Mutating a minibinder against a Streptomyces RidA family protein

The target is a RidA family protein from an unclassified Streptomyces.

Target sequence: MTEKITRINPDQLHHTPGYHHVTVVEAGRTAHLAGQCPLDRNGDLVGPGSFEEQTDQVVANASVALAAVSAQPHHVVRSVIYVRSDDRDVLGATWDRLTNSAIGPAFTTASTLLGVTQLGFSGQLVELDLTVALPD

Starting minibinder: SNYLSDKQLAQVLKKVSENFVELYHLAEAESEEALDNVIEAITLAVRVSGGTLKVEDMTDEQVDTVEKVAEKFGL

Here is the predicted structure of the unmutated complex.
Amino acid sequence: MTEKITRINPDQLHHTPGYHHVTVVEAGRTAHLAGQCPLDRNGDLVGPGSFEEQTDQVVANASVALAAVSAQPHHVVRSVIYVRSDDRDVLGATWDRLTNSAIGPAFTTASTLLGVTQLGFSGQLVELDLTVALPD
Amino acid sequence: SNYLSDKQLAQVLKKVSENFVELYHLAEAESEEALDNVIEAITLAVRVSGGTLKVEDMTDEQVDTVEKVAEKFGL
């Protein structure tokens, strides 16, 4: 049996803006990516005060992490998006930017979008937590 | 740019976005310098596609990096 990722949206659940309610993963290797933060390779924050610039840097960092494990964005099986804001419009804009990015397929899986009070690095506005089912 | 127009730079960056896993591994097998250049090109591609960087605003160093990646990997 070939290992597979199956995405399911039961008709009895609400229509989603691109994610799937359920992602089923067959047995295989799993890569757990650390939360990707909007830091450059020197550890300096990119885009202070800018949700857009920080989202772009997080996407770039996530792309490098995916490449390091030979995973395509569509191999992502769980995504959690943290946004330091209580404004739903900011959350929605961040979601839209992620889904329209080069790693947009990563957000067709089981996904959670949260507004949070704080994130771990000074000035950090966005963090992306991805779980990957590695192709064998 | 040395030899790529802004339109050609945008096309290279689009190809980087579409092939970043393969480019990463080709560059990794080549050299540490090639990998550093591909990683920077991935970052530039994301910024251009996201709209936080316009190709016409790229620095000479950024353009040089993209051109090196394009030449080395036939983009």

All structures and binding effects here are computed rather than measured, and may be mistaken.

Trial 1 makes T43→F in the binder's second helix. The variant is predicted to bind more weakly than the current lead, which is the starting design. Threonine rests against target A60, and phenylalanine also reaches N61 and V64. The added contact brings no benefit, perhaps because the ring is too bulky between two closely set helices.

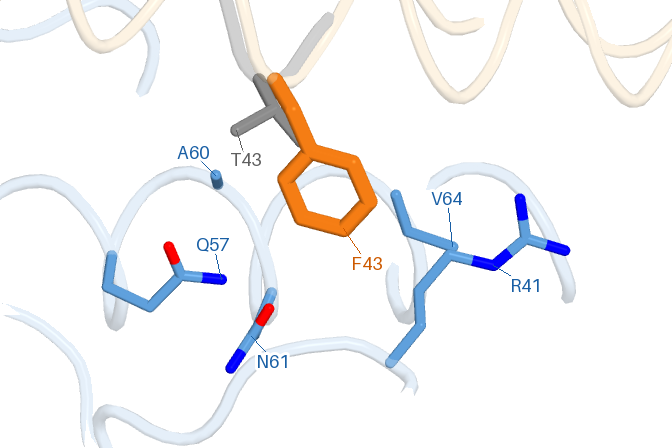
T43→F near target A60, N61 and V64, with the old side chain gray, the new one orange and target residues blue. These views use one predicted model apiece and draw its polar contacts as dashes; the text counts only contacts that most of the models share.

Trial 2 makes F20→L in the first helix. Against the target, it is predicted to perform far worse than the current lead. Phenylalanine lies across target S63, A67 and P73. Leucine no longer reaches P73, binder V21 loses target Q72, and binder I42 gains target V64. Branched leucine may suit this surface less well than a flat ring.

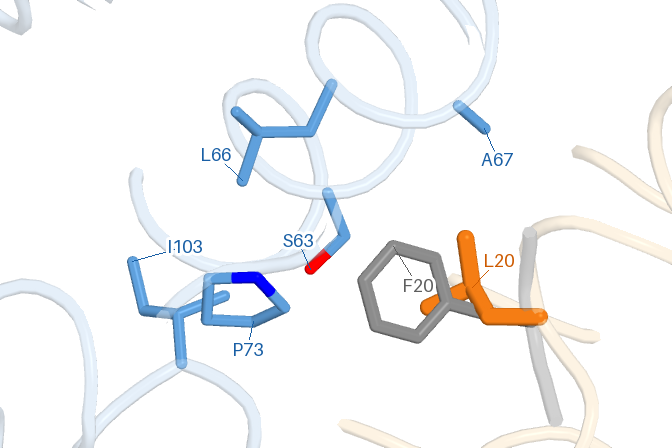
F20→L with target S63, A67 and P73.

Trial 3 makes V21→I in the first helix, and predicted binding is reduced. Isoleucine keeps valine's contacts with target A67, S70 and Q72 and adds A71. The contacts do not explain the decline, though the longer side chain may crowd this target loop.

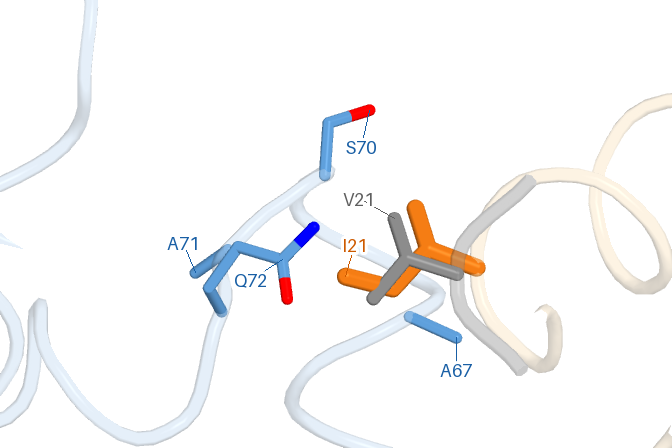
V21→I with target A67, S70, A71 and Q72.

Trial 4 combines V46→W + T52→N, in the second helix and the following loop. The modelled interaction loses much strength against the current lead. Valine sat against target D56, V59 and A60, while threonine touched E52 and E53 and hydrogen-bonded to D56. The variant cannot be placed reliably on the target. Tryptophan may overfill valine's space, but neither mutation can be blamed individually.

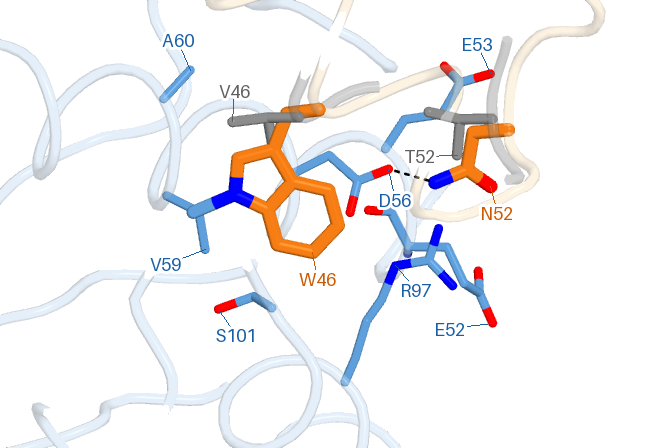
V46→W + T52→N with target E52, E53, D56, V59 and A60.

Trial 5 makes Y24→Q in the first helix. Its predicted bond with the target is far weaker than the current lead's. Tyrosine covers target A67 and A68, and with glutamine no dependable binding arrangement emerges. Those exposed alanines probably favor a broad ring over a flexible polar chain.

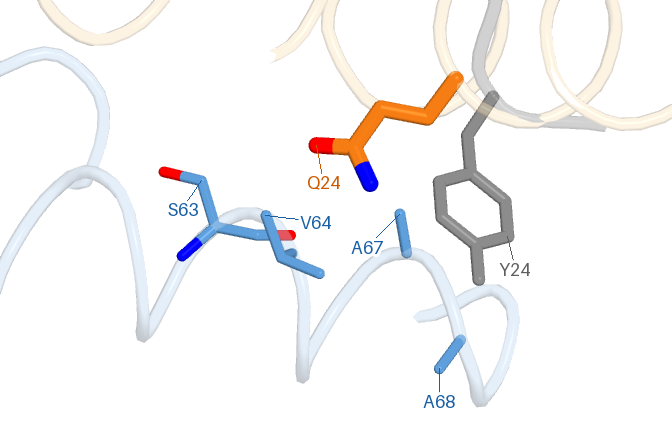
Y24→Q with target A67 and A68.

Trial 6 makes I42→A in the second helix, and the variant is expected to perform far worse than the current lead. Isoleucine only grazes target A60 and S63, and alanine makes no lasting contact. Meanwhile, binder F20 trades target P73 for V64. This suggests that I42 helps position its neighbors, so a residue with little direct contact can still matter.

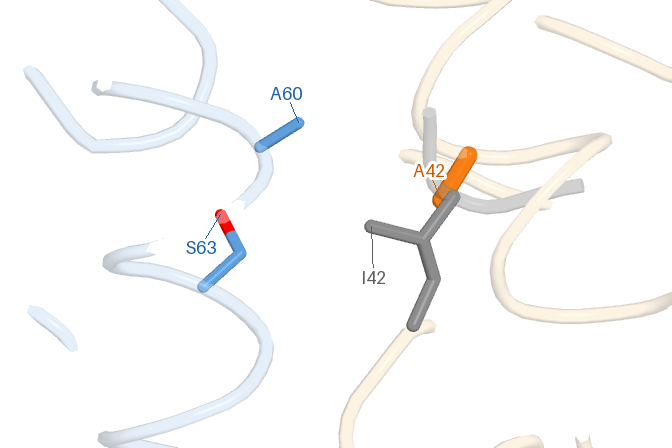
I42→A with target A60 and S63.

Trial 7 makes T52→S in the loop after the second helix, and predicted binding is enhanced. Serine gives up target E52 but keeps the contact with E53 and the hydrogen bond to D56. It also settles against D56 and adds a backbone hydrogen bond to it. Removing threonine's methyl group may let the loop approach more closely. This variant becomes the current lead.

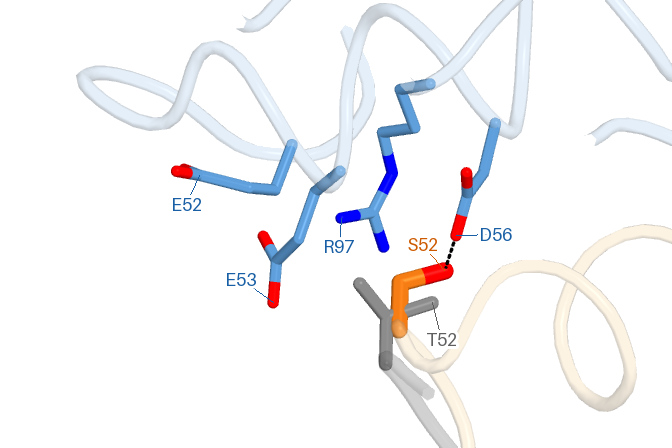
T52→S with target E52, E53 and D56.

Trial 8 combines M58→L + D64→E, in a binder loop and the third helix. The modelled interaction gains strength over the current lead. Neither position touches the target consistently, before or after, so contacts offer no explanation. An effect on the binder's own fold is possible, and the contributions cannot be separated. Both mutations are carried forward.

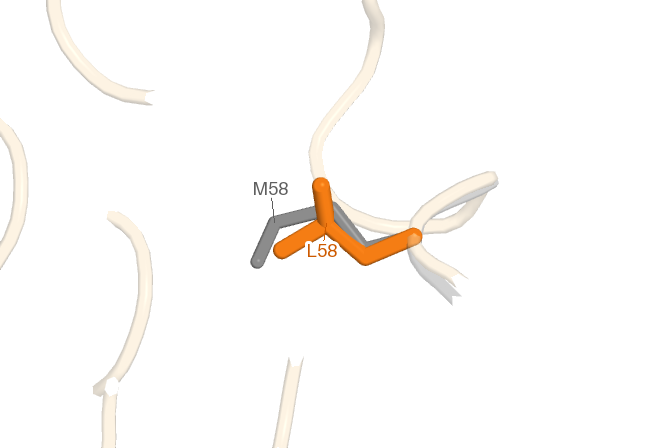
M58→L, with no target residue near enough to be drawn.

Trial 9 makes S52→H in the loop after the second helix. The variant is predicted to bind far more weakly than the current lead. Histidine touches target E52 and hydrogen-bonds to R97, but loses serine's hold on E53 and D56. Binder V46 gains contact with target D56, and binder R47 a hydrogen bond to Q57. These apparently cannot replace a small hydroxyl group bonded to D56.

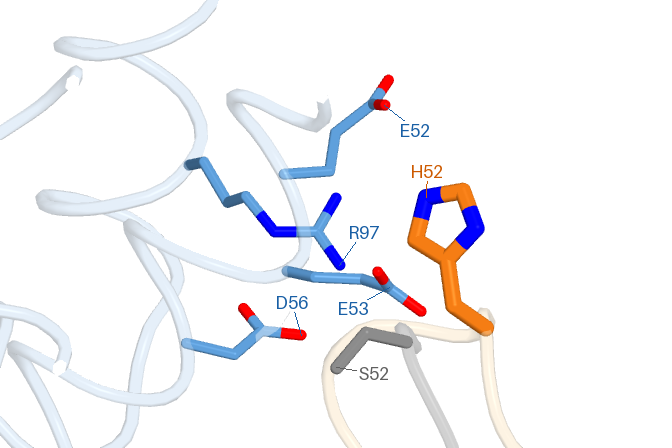
S52→H with target E52, E53, D56 and R97.

Trial 10 makes R47→H in the second helix. It is predicted to perform better against the target than the current lead. In that design, arginine only brushes target V46, D56 and Q57. Histidine nestles against E53, D56 and Q57 and hydrogen-bonds to Q57, while the binder's own V46 gains contact with D56. A compact polar ring seems to sit here more steadily than a long, flexible chain. The mutation joins the current lead.

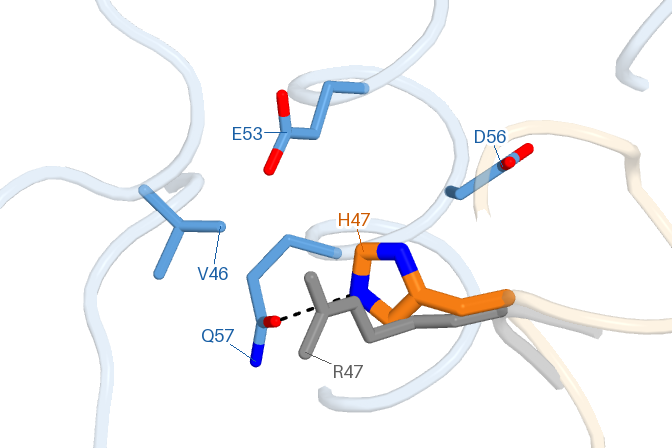
R47→H with target V46, E53, D56 and Q57.

Trial 11 makes S52→T, restoring the original loop residue, and computed binding is reduced. Threonine touches target E52, E53 and D56 and still hydrogen-bonds to D56, but the backbone hydrogen bond disappears. This mirrors trial 7 and supports the idea that the methyl group hinders the loop's fit.

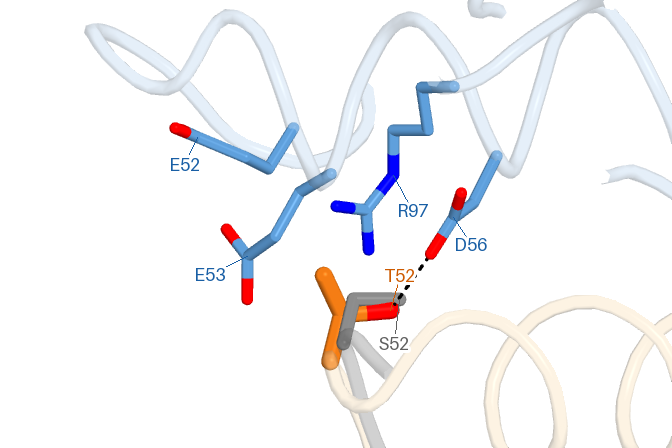
S52→T with target E52, E53 and D56.

Trial 12 makes V21→T in the first helix. The modelled interaction keeps about the strength of the current lead. Threonine retains target A67 and S70, loses Q72 and hydrogen-bonds to the backbone of A71. Binder F20 trades target A67 for I103, binder H25 gains contact with S70, and binder V46 loses D56. Threonine is close to valine in size, which may matter more here than polarity. The current lead keeps valine.

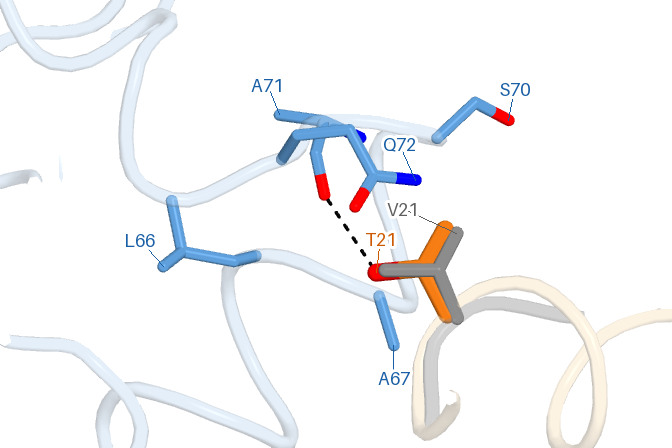
V21→T with target A67, S70, A71 and Q72.

Trial 13 combines T43→S + H47→F in the second helix. The predicted bond with the target is weaker than the current lead's. Serine only skims target Q57 and A60, where threonine met A60 firmly. Phenylalanine touches target V46, D56 and Q57 but lacks histidine's E53 contact and hydrogen bond to Q57. Binder S52 also loses its close fit with E53 and D56, including the backbone bond, and gains a hydrogen bond to R97. Either mutation could be responsible.

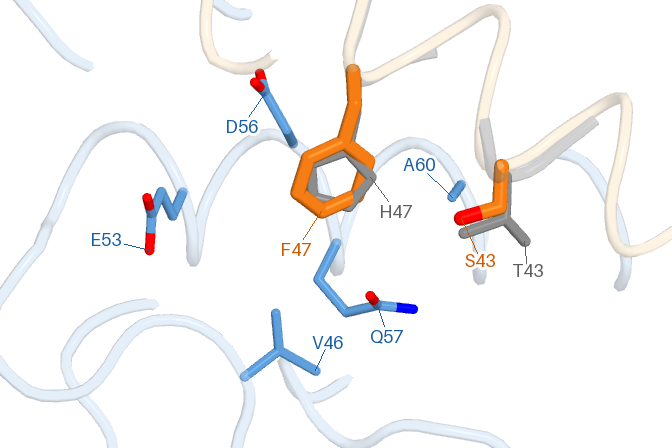
T43→S + H47→F with target V46, E53, D56, Q57 and A60.

Trial 14 makes S52→D in the loop, and the variant is expected to perform worse than the current lead. Aspartate still touches target E53 and D56 but loses the hydrogen bonds to D56. It also brings a negative charge beside these acidic residues, so repulsion is a likely contributor.

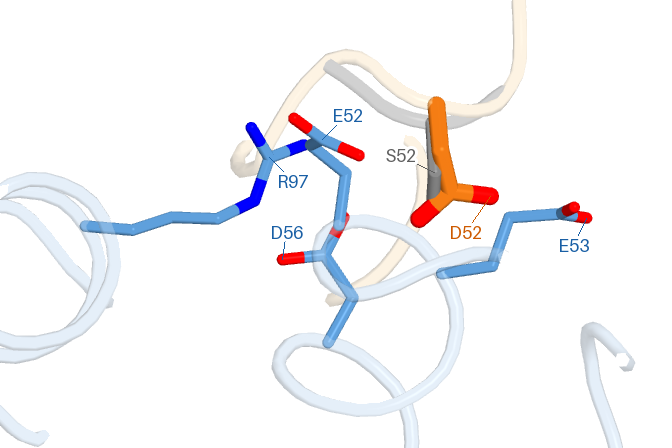
S52→D with target E53 and D56.

Trial 15 makes I42→W in the second helix, and predicted binding is greatly reduced. Isoleucine lightly touches target A60, S63 and V64. Tryptophan presses against A60, S63 and A102 and hydrogen-bonds to the backbone of A60. However, binder F20 shifts from target P73 to V64, and binder V21 loses S70 and Q72. Together with trial 6, this suggests that too much or too little bulk here unsettles the first helix.

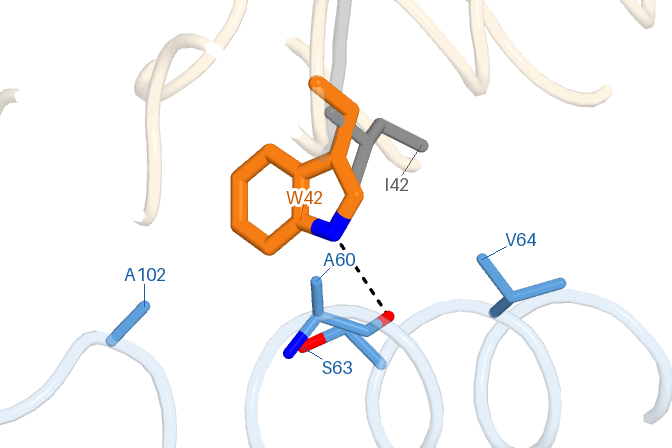
I42→W with target A60, S63, V64 and A102.

Trial 16 makes F20→M in the first helix. The modelled interaction holds roughly the strength of the current lead, which stays unchanged. Methionine keeps target S63 but loses A67 and P73, and binder V21 loses Q72. Leucine also lost the P73 and Q72 contacts, so those losses alone cannot explain its poor showing in trial 2. Flexible, unbranched methionine may adapt where leucine cannot.

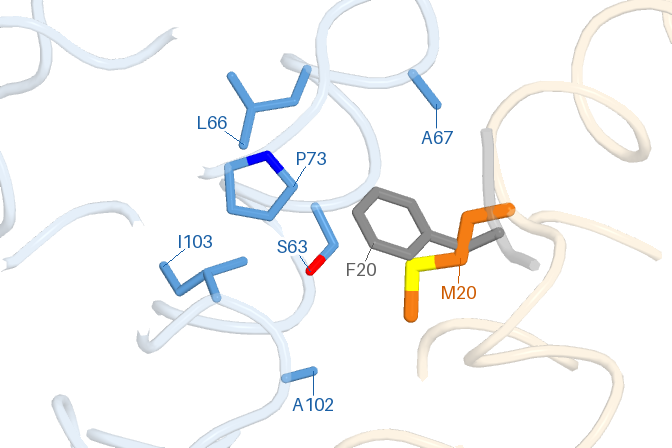
F20→M with target S63, A67 and P73.

Trial 17 makes G50→F at the end of the second helix. The variant is predicted to bind far more weakly than the current lead. Phenylalanine keeps glycine's backbone hydrogen bond to target R97 and adds contacts with D56, R97 and S101. Binder S52, however, loses its close fit with E53 and D56 and its backbone bond to D56. The ring probably displaces the adjoining loop.

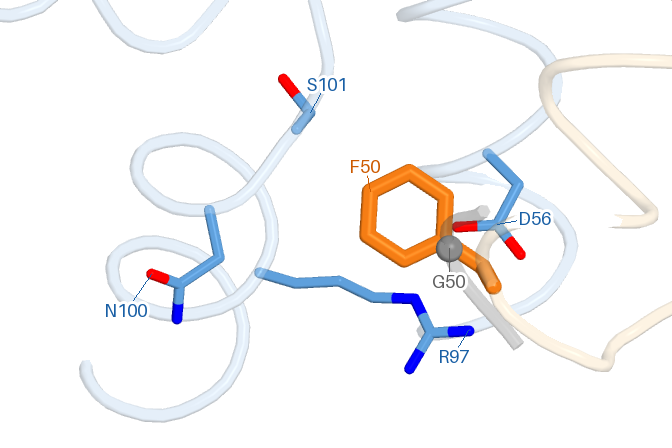
G50→F with target D56, R97 and S101.

The best design overall comes from trial 10 and carries R47→H + T52→S + M58→L + D64→E. It is predicted to bind far better than the starting design, with a confidently modelled interface.

Final minibinder: SNYLSDKQLAQVLKKVSENFVELYHLAEAESEEALDNVIEAITLAVHVSGGSLKVEDLTDEQVETVEKVAEKFGL

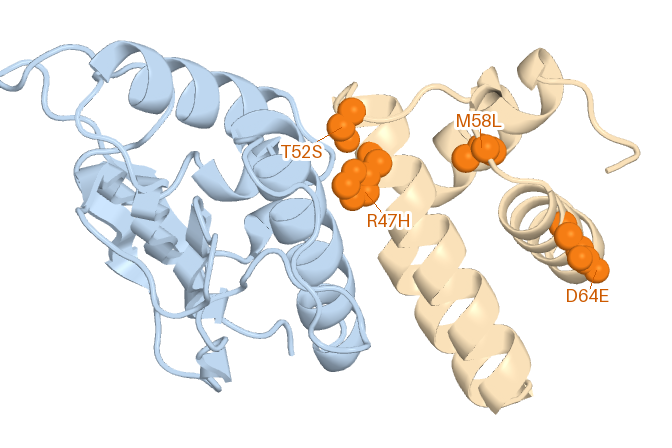
The whole final complex, with the target pale blue, the binder pale orange and side chains that differ from the start as orange spheres.

The predictions favor a binder that covers the target's alanine-rich helix with well-sized, mostly nonpolar side chains. In the binder's first helix, that means phenylalanine or methionine at 20, valine or threonine at 21, and tyrosine at 24 over target A67 and A68. In the second, I39, T43 and V46 meet the target surface from D56 to V64, with medium-sized I42 apparently supporting the fit. Binder H25 hydrogen-bonds to target A67 and S70, and binder D36 forms a salt bridge with R41, though H25, D36 and I39 are untested.

Around target E53, D56 and Q57, the predictions favor compact hydrogen-bonding residues, histidine at binder position 47 and serine at 52, with glycine at 50 bonding through its backbone to R97. They disfavor large rings at 42, 43 and 50, extra bulk or negative charge at 52, leucine at 20, isoleucine at 21, glutamine at 24 and alanine at 42. Added contacts are a poor guide by themselves, especially when they displace a neighbor's.